# Nanobody design review: the putative regulatory protein E3J21_08740

The target was the putative regulatory protein E3J21_08740 from Chloroflexota.

Target sequence: MKAELLHIGFGGAIAANRILAVVSPDSAPIRRLIRQAKEKGLAIDMTRGRKAKAAIFLDSGHIALAALQPETIVGRLRQQHERFES

Starting nanobody, numbered sequentially along the chain: QVQLQESGGGLVMTGGSLRLSCAVSGRISPNYLFAWFRQAPGKEREFVSGMFWAVGNTYSADSVKDRFTISRDKTKNTVYLQMNSLKPEDTAVYYCAAQNVLLSSNLDDAKDFDYWGQGTQVTVSS

Backbone model:
Amino acid sequence: MKAELLHIGFGGAIAANRILAVVSPDSAPIRRLIRQAKEKGLAIDMTRGRKAKAAIFLDSGHIALAALQPETIVGRLRQQHERFES
Amino acid sequence: QVQLQESGGGLVMTGGSLRLSCAVSGRISPNYLFAWFRQAPGKEREFVSGMFWAVGNTYSADSVKDRFTISRDKTKNTVYLQMNSLKPEDTAVYYCAAQNVLLSSNLDDAKDFDYWGQGTQVTVSS
Repeated sequence: MKAELLHIGFGGAIAANRILAVVSPDSAPIRRLIRQAKEKGLAIDMTRGRKAKAAIFLDSGHIALAALQPETIVGRLRQQHERFES
Repeated sequence: QVQLQESGGGLVMTGGSLRLSCAVSGRISPNYLFAWFRQAPGKEREFVSGMFWAVGNTYSADSVKDRFTISRDKTKNTVYLQMNSLKPEDTAVYYCAAQNVLLSSNLDDAKDFDYWGQGTQVTVSS
């Protein structure tokens, strides 16, 4: 199966079909999930040193951190889905 | 859209255990997050434990994290809450809830959950 890449800024990309959720990293339960992922080696820092604005949950159990707003990432996902379906 | 039905509540002594079940009907998307909430008389509904359906990552409120475990059986489309070392303060109506988490600010806020069961009573006696 050919994976469609979702570009998340600064040269980073993620396979769009692997994304389960895109959330703000600011709430306590999400911060705890990110910490747990870091402890297990399952966190992927894609911020290039900028402040993380989104946490992207993947079907592999990894959490990617991105410097784009969650709404921007979700908007790009929906745009890809519409093109793929039409 | 899904429909949720809780079961397994009842009366149990302090220190005892119960397992709650939440039968899920309808189409479950990989993006769904399932959670248990509880509501004691005169109190607001509070978050207990949550889980991503696809990968099984879990998180729990601090008050229950060492005693309660959320899980699921994908072949039965069922979510569970295993409750151990029960205390009188755990007495409440327990609700199963679901949200599609593709975009969410919080994973533990009841207002972000779109689907709710009717609840099952858990009573812990001294």

All structures and binding outcomes here were computational predictions, with no measured affinities behind them.

## Step 1: P30V, N31S, A54E, L103F

The combination of P30V, N31S, A54E and L103F was disfavored by the calculation. In the starting design, the first baseline, binder N31 hydrogen-bonded to the backbone of target L20, and both N31 and A54 rested against that leucine. A charged glutamate may have suited this nonpolar neighbor poorly, but the variant could not be placed reliably, leaving the cause open.

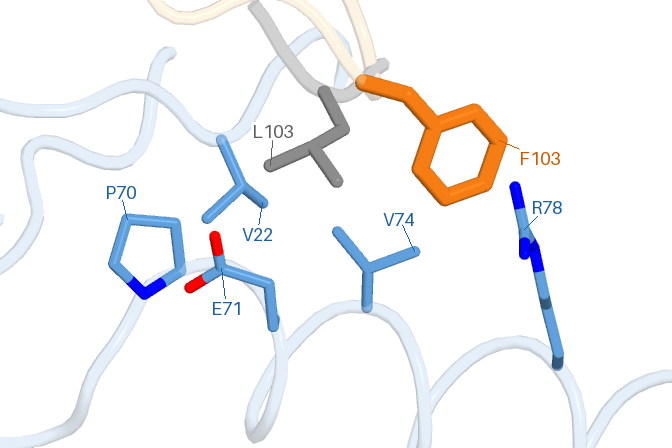
L103F laid onto the earlier design's pose, with the old side chain gray, the new one orange, and target V22, P70, E71, V74 and R78 blue. Only one of the repeated predictions is pictured each time, with dashes for its possible hydrogen bonds; some don't hold up in repeat predictions, and the text doesn't count them.

## Step 2: L102K, D108W

With L102K and D108W, predicted binding was reduced, and the baseline stood. Binder L102 had grazed a hydrophobic patch including target V22, V74 and L77, while binder D108 lay against target P29. No dependable complex emerged, so the idea that lysine's charge was unwelcome on that patch remained an inference.

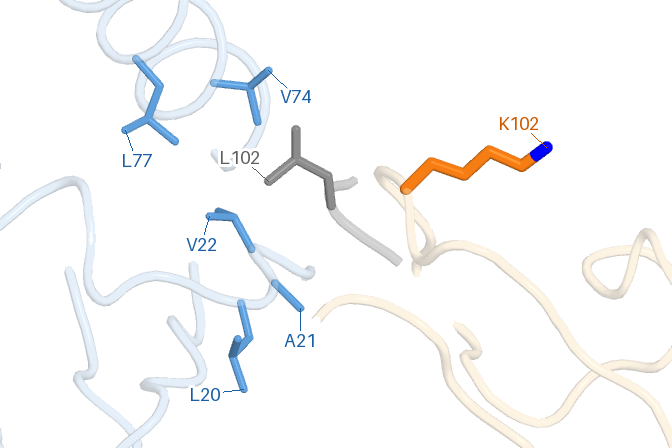
L102K beside target L20, A21, V22, V74 and L77.

## Step 3: F52V, L103Y

F52V and L103Y were expected to reduce affinity and were dropped. Binder F52 in CDR2 had packed against target F57, and binder L103 in CDR3 only just reached target V74. Valine may have been too short to replace the ring, but the variant's placement was too uncertain to tell.

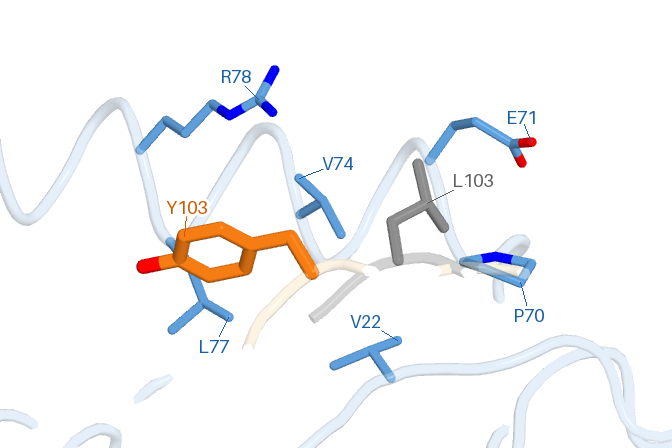
L103Y near target V22, P70, V74 and L77.

## Step 4: V55A, T58S

V55A and T58S, both in CDR2, were favored by the calculation and entered the baseline. Alanine kept valine's contact with target D59 but gave up target L20, while serine, like threonine, stayed peripheral near target L33. Binder N57 gained a hydrogen bond to the backbone of target G61, suggesting that the smaller side chains let the loop settle differently.

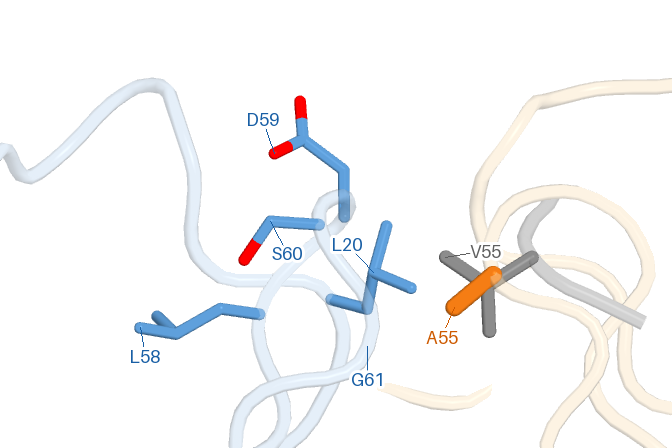
V55A with target L20, L58, D59, S60 and G61.

## Step 5: P30R, N57F

P30R and N57F improved predicted binding and were carried forward. In CDR1, proline had only brushed target L20. Arginine lay against target R18 and L20, hydrogen-bonded to the backbone of target N17 and I19, and formed a salt bridge with target D59, a good use of its length and charge.

Binder F57 traded asparagine's hydrogen bond for packing against target F57, G61 and I63, a largely nonpolar surface suited to a ring. Binder D108 lost contact with target P29. Either mutation could have driven the gain.

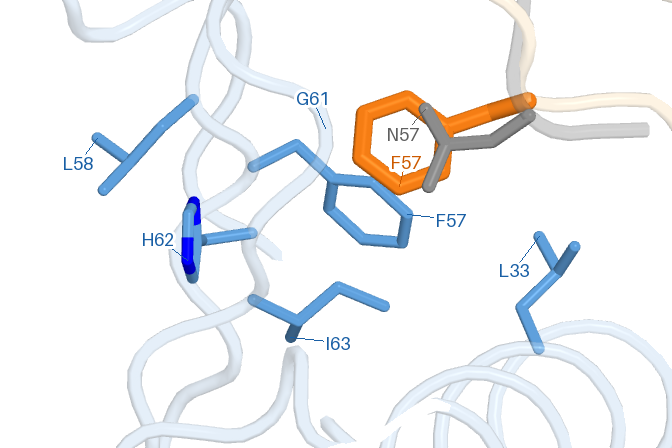
Binder N57F among target L33, F57, G61 and I63.

## Step 6: S58V, S105D

S58V and S105D were expected to enhance affinity and joined the baseline. The contacts did not readily explain why. Valine only skimmed target L33 and Q36, and aspartate replaced an unengaged serine close to the like charge of target E71. Binder V101 and D108 gained contacts with target A21 and P29, respectively, but binder L102 lost its backbone hydrogen bond with target V22, and binder L103 left target P70.

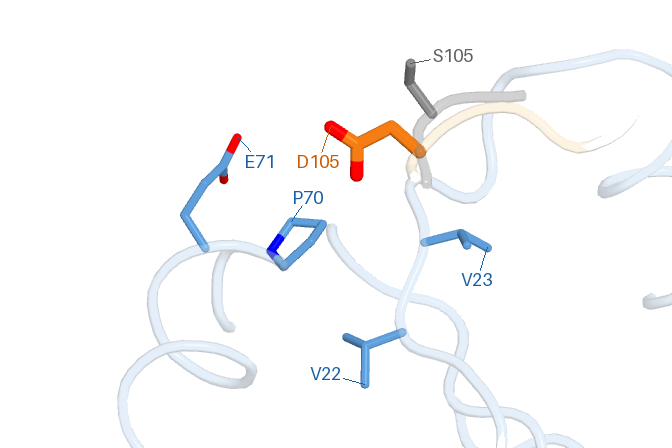
S105D near target V22, V23, P70 and E71.

## Step 7: F52W, D105G

F52W with D105G was strongly disfavored, and neither was kept. Tryptophan met the same target residues as phenylalanine (L20, A21 and F57), while glycine removed the negative charge near target E71. Binder S104 gained a backbone hydrogen bond with target V22, and binder V101 lost target A21. These shifts hardly accounted for so large a drop, though crowding by tryptophan or a more flexible CDR3 might have contributed.

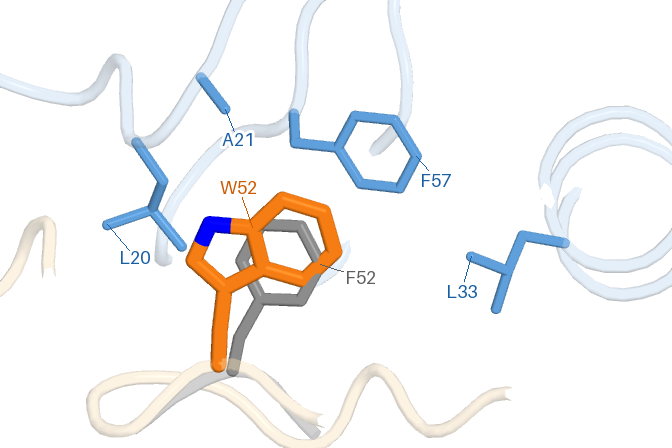
F52W with target L20, A21, L33 and F57.

## Step 8: F52M, G56D, S104N, L107W

The calculation favored F52M, G56D, S104N and L107W, which together made the new baseline. Where binder L107 had packed against target I30 alone, tryptophan spanned target I30, L33 and F57. Binder M52 kept target L20 but released target A21 and F57, so the large ring plausibly took over part of that hydrophobic surface.

Binder positions 56 and 104 made little or no contact before or after. Binder L102 and L103 regained target V22 and P70, respectively, and binder D105 shifted from target E71 to V23. No mutation's share could be isolated.

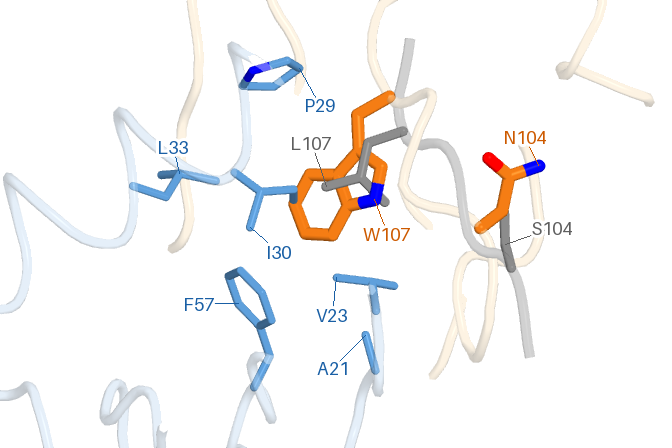
L107W and S104N with target V23, P29, I30, L33 and F57.

## Step 9: Y59R, D108S

Predicted binding was reduced by Y59R and D108S, so the baseline was retained. Tyrosine had rested against target P29 and R32. Arginine touched target P29 and L33 instead, perhaps repelled by target R32, and serine gave up aspartate's contact with target P29. Backbone hydrogen bonds from binder S60 to target R32 and from binder D105 to target S27 also disappeared.

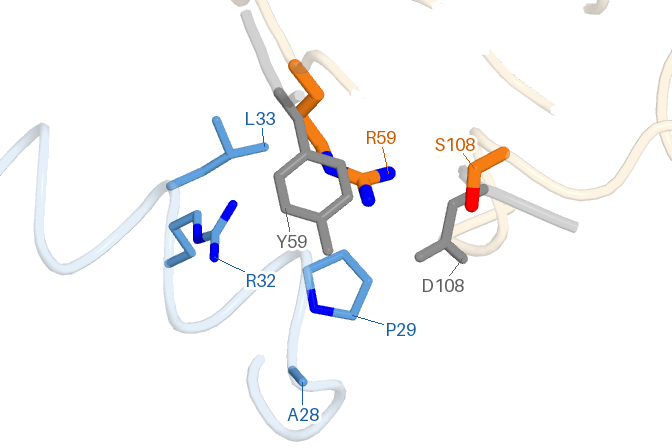
Y59R and D108S beside target A28, P29, R32 and L33.

## Step 10: F57M, L102F, L103D, D105E

F57M, L102F, L103D and D105E left predicted binding essentially unchanged and were not adopted. Binder F102 preserved the backbone bond with target V22 and added packing against target V22, V74 and L77. Binder E105 kept aspartate's contacts and added target S24. In exchange, binder M57 no longer reached target I63, and binder D103 lost leucine's hold on target P70 and V74. Gains and losses may have canceled.

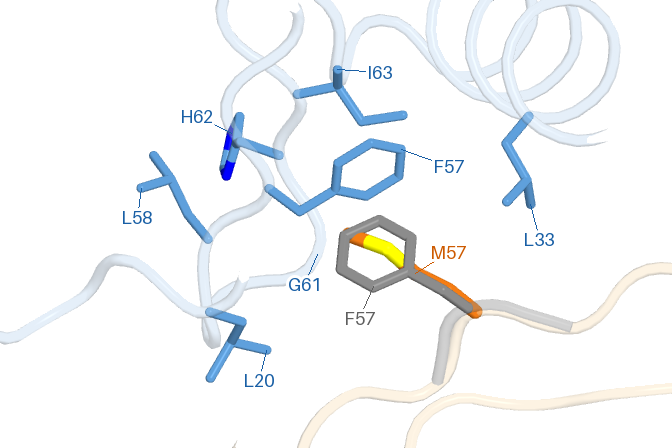
Binder F57M with target L33, F57, G61 and I63.

## Step 11: R30Y, F57V

R30Y and F57V were disfavored by the calculation and set aside. Tyrosine replaced the salt bridge to target D59 with a hydrogen bond, and kept the bond to the target backbone at N17 but not I19. Valine touched target L33 and F57 but missed target G61 and I63. Lost charge, shorter reach or both could have been responsible.

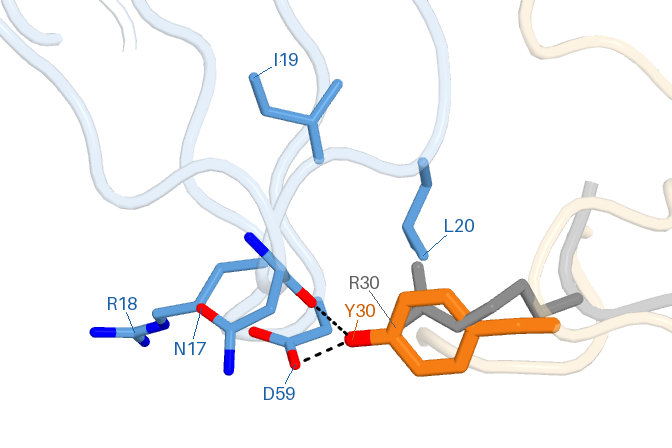
R30Y with target N17, R18, I19, L20 and D59.

## Step 12: R30Y, V58E, N104D, D105W

Together, R30Y, V58E, N104D and D105W were expected to reduce affinity, and the baseline held. Tyrosine again lacked the salt bridge, and this time lost both bonds to the target backbone. Tryptophan packed against target S24, P70 and E71, abandoning aspartate's contacts with target V23 and S27. Binder positions 58 and 104 stayed marginal. A second setback involving R30Y pointed to arginine's value, without isolating it.

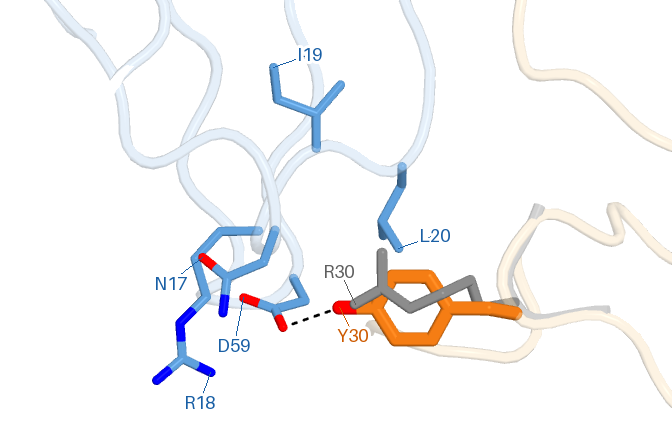
R30Y alongside target N17 through L20 and D59.

## Step 13: A55G, F57Y

With A55G and F57Y, predicted binding was about the same, and the baseline did not change. Tyrosine kept phenylalanine's packing and added hydrogen bonds to the backbone of target L58, G61 and H62, while glycine loosened the contact with target D59. The new bonds may only have repaid the cost of burying a hydroxyl or making the loop more flexible.

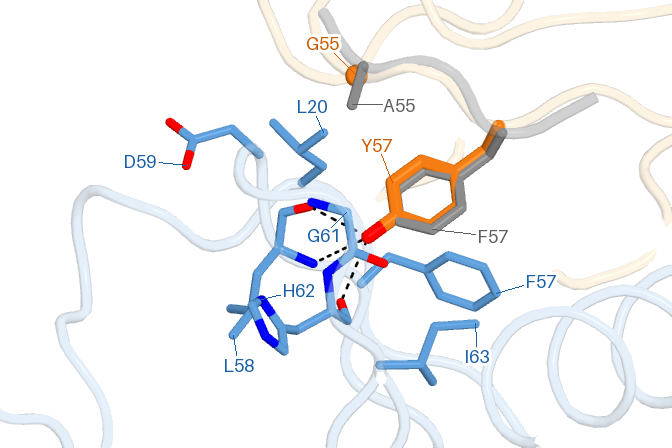
Binder F57Y and A55G with target F57, L58, D59, G61, H62 and I63.

## Step 14: A55Y, F57N, L102A, L103N

A55Y, F57N, L102A and L103N sharply reduced predicted binding and were discarded. Binder Y55 occupied the patch of target F57, G61 and I63 previously covered by binder F57, while binder N57 turned to target K40. In CDR3, neither A102 nor N103 held a lasting contact, forfeiting the bond with target V22 and the packing against target P70 and V74. New contacts elsewhere apparently could not compensate.

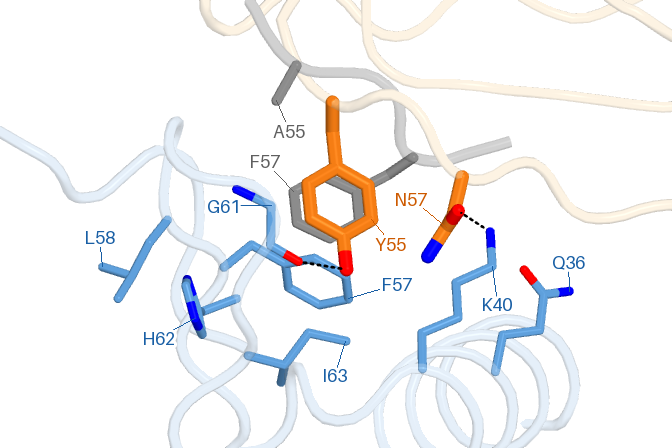
Binder A55Y and F57N near target Q36, K40, F57, G61 and I63.

## Step 15: M52I, A55V, L102A, L103M

The calculation disfavored M52I, A55V, L102A and L103M, leaving the baseline in place. Binder I52 and V55 made only glancing contact with target L20 and D59, respectively, perhaps because side chains branched near the backbone fitted poorly. Binder M103 kept target V74 but lost target P70. Binder A102 retained the backbone bond with target V22, which therefore did not require leucine.

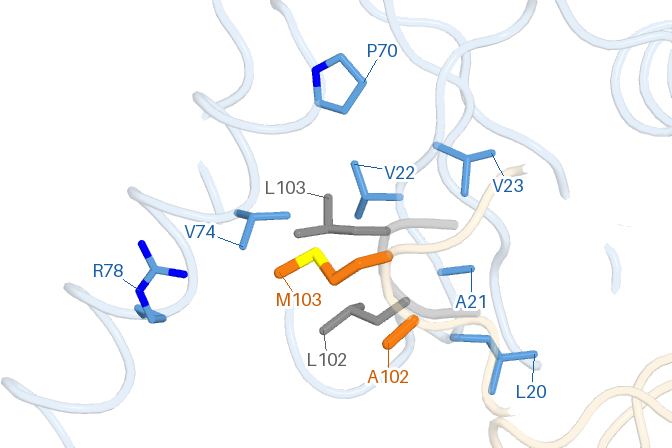
L103M and L102A with target A21, V22, V23, P70 and V74.

## Step 16: A55T, V58A, Y59E, L103V

A55T, V58A, Y59E and L103V were expected to reduce affinity greatly and were not kept. Glutamate formed a salt bridge with target R32 but lost tyrosine's contact with target P29, and the backbone bond from binder S60 to target R32 vanished. Binder V103 fell short of target P70, binder T55 added target L20, and binder position 58 stayed peripheral. The new charge pair seemingly did not make up for the losses.

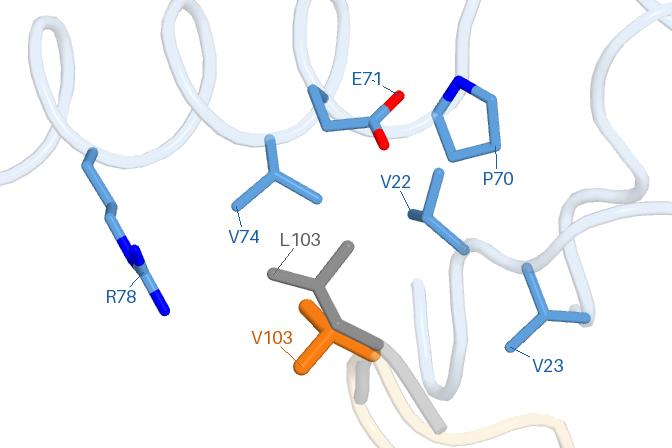
L103V near target V22, P70, E71, V74 and R78.

## The final design

The best design was the baseline from step 8, with predicted binding greatly improved over the start. It carried P30R, F52M, V55A, G56D, N57F, T58V, S104N, S105D and L107W.

Final sequence: QVQLQESGGGLVMTGGSLRLSCAVSGRISRNYLFAWFRQAPGKEREFVSGMMWAADFVYSADSVKDRFTISRDKTKNTVYLQMNSLKPEDTAVYYCAAQNVLLNDNWDDAKDFDYWGQGTQVTVSS

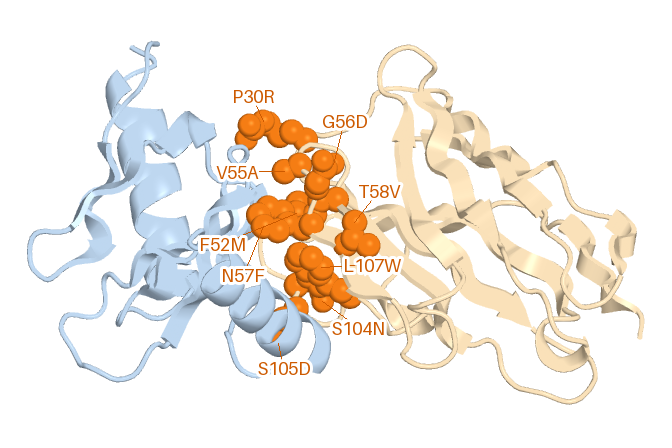
The whole final complex, with the target pale blue, the binder pale orange and side chains that differ from the start as orange spheres.

## What this target wants from a binder

The confidently modeled final interface used all three CDRs. Because mutations always came in groups, preferences at single positions remained inferences.

The predictions favored large nonpolar side chains around target F57: tryptophan at binder 107, reaching target I30 and L33, and phenylalanine at binder 57, reaching target G61 and I63. Tyrosine and methionine appeared tolerable at binder 57. Nearby, the favored design had methionine at binder 52 against target L20 and a small alanine at binder 55 against target D59.

Around this core, the predictions favored arginine at binder 30, pairing with target D59 and bonding to the target backbone, as binder N31 also did. On the helix, binder Y59 and D108 covered target P29, while framework residues S60 and D62 held target R32. In CDR3, the L102 backbone paired with target V22, L103 covered target P70 and V74, and an acidic residue at 105 met target V23 and S27.

The calculations argued against combinations with tyrosine at binder 30, tryptophan, valine or isoleucine at 52, anything larger than alanine at 55, a short side chain at 57, either charge at 59, or loss of hydrophobic bulk at both 102 and 103. Added hydrogen bonds or salt bridges did not reliably improve predicted binding when existing packing was lost alongside them.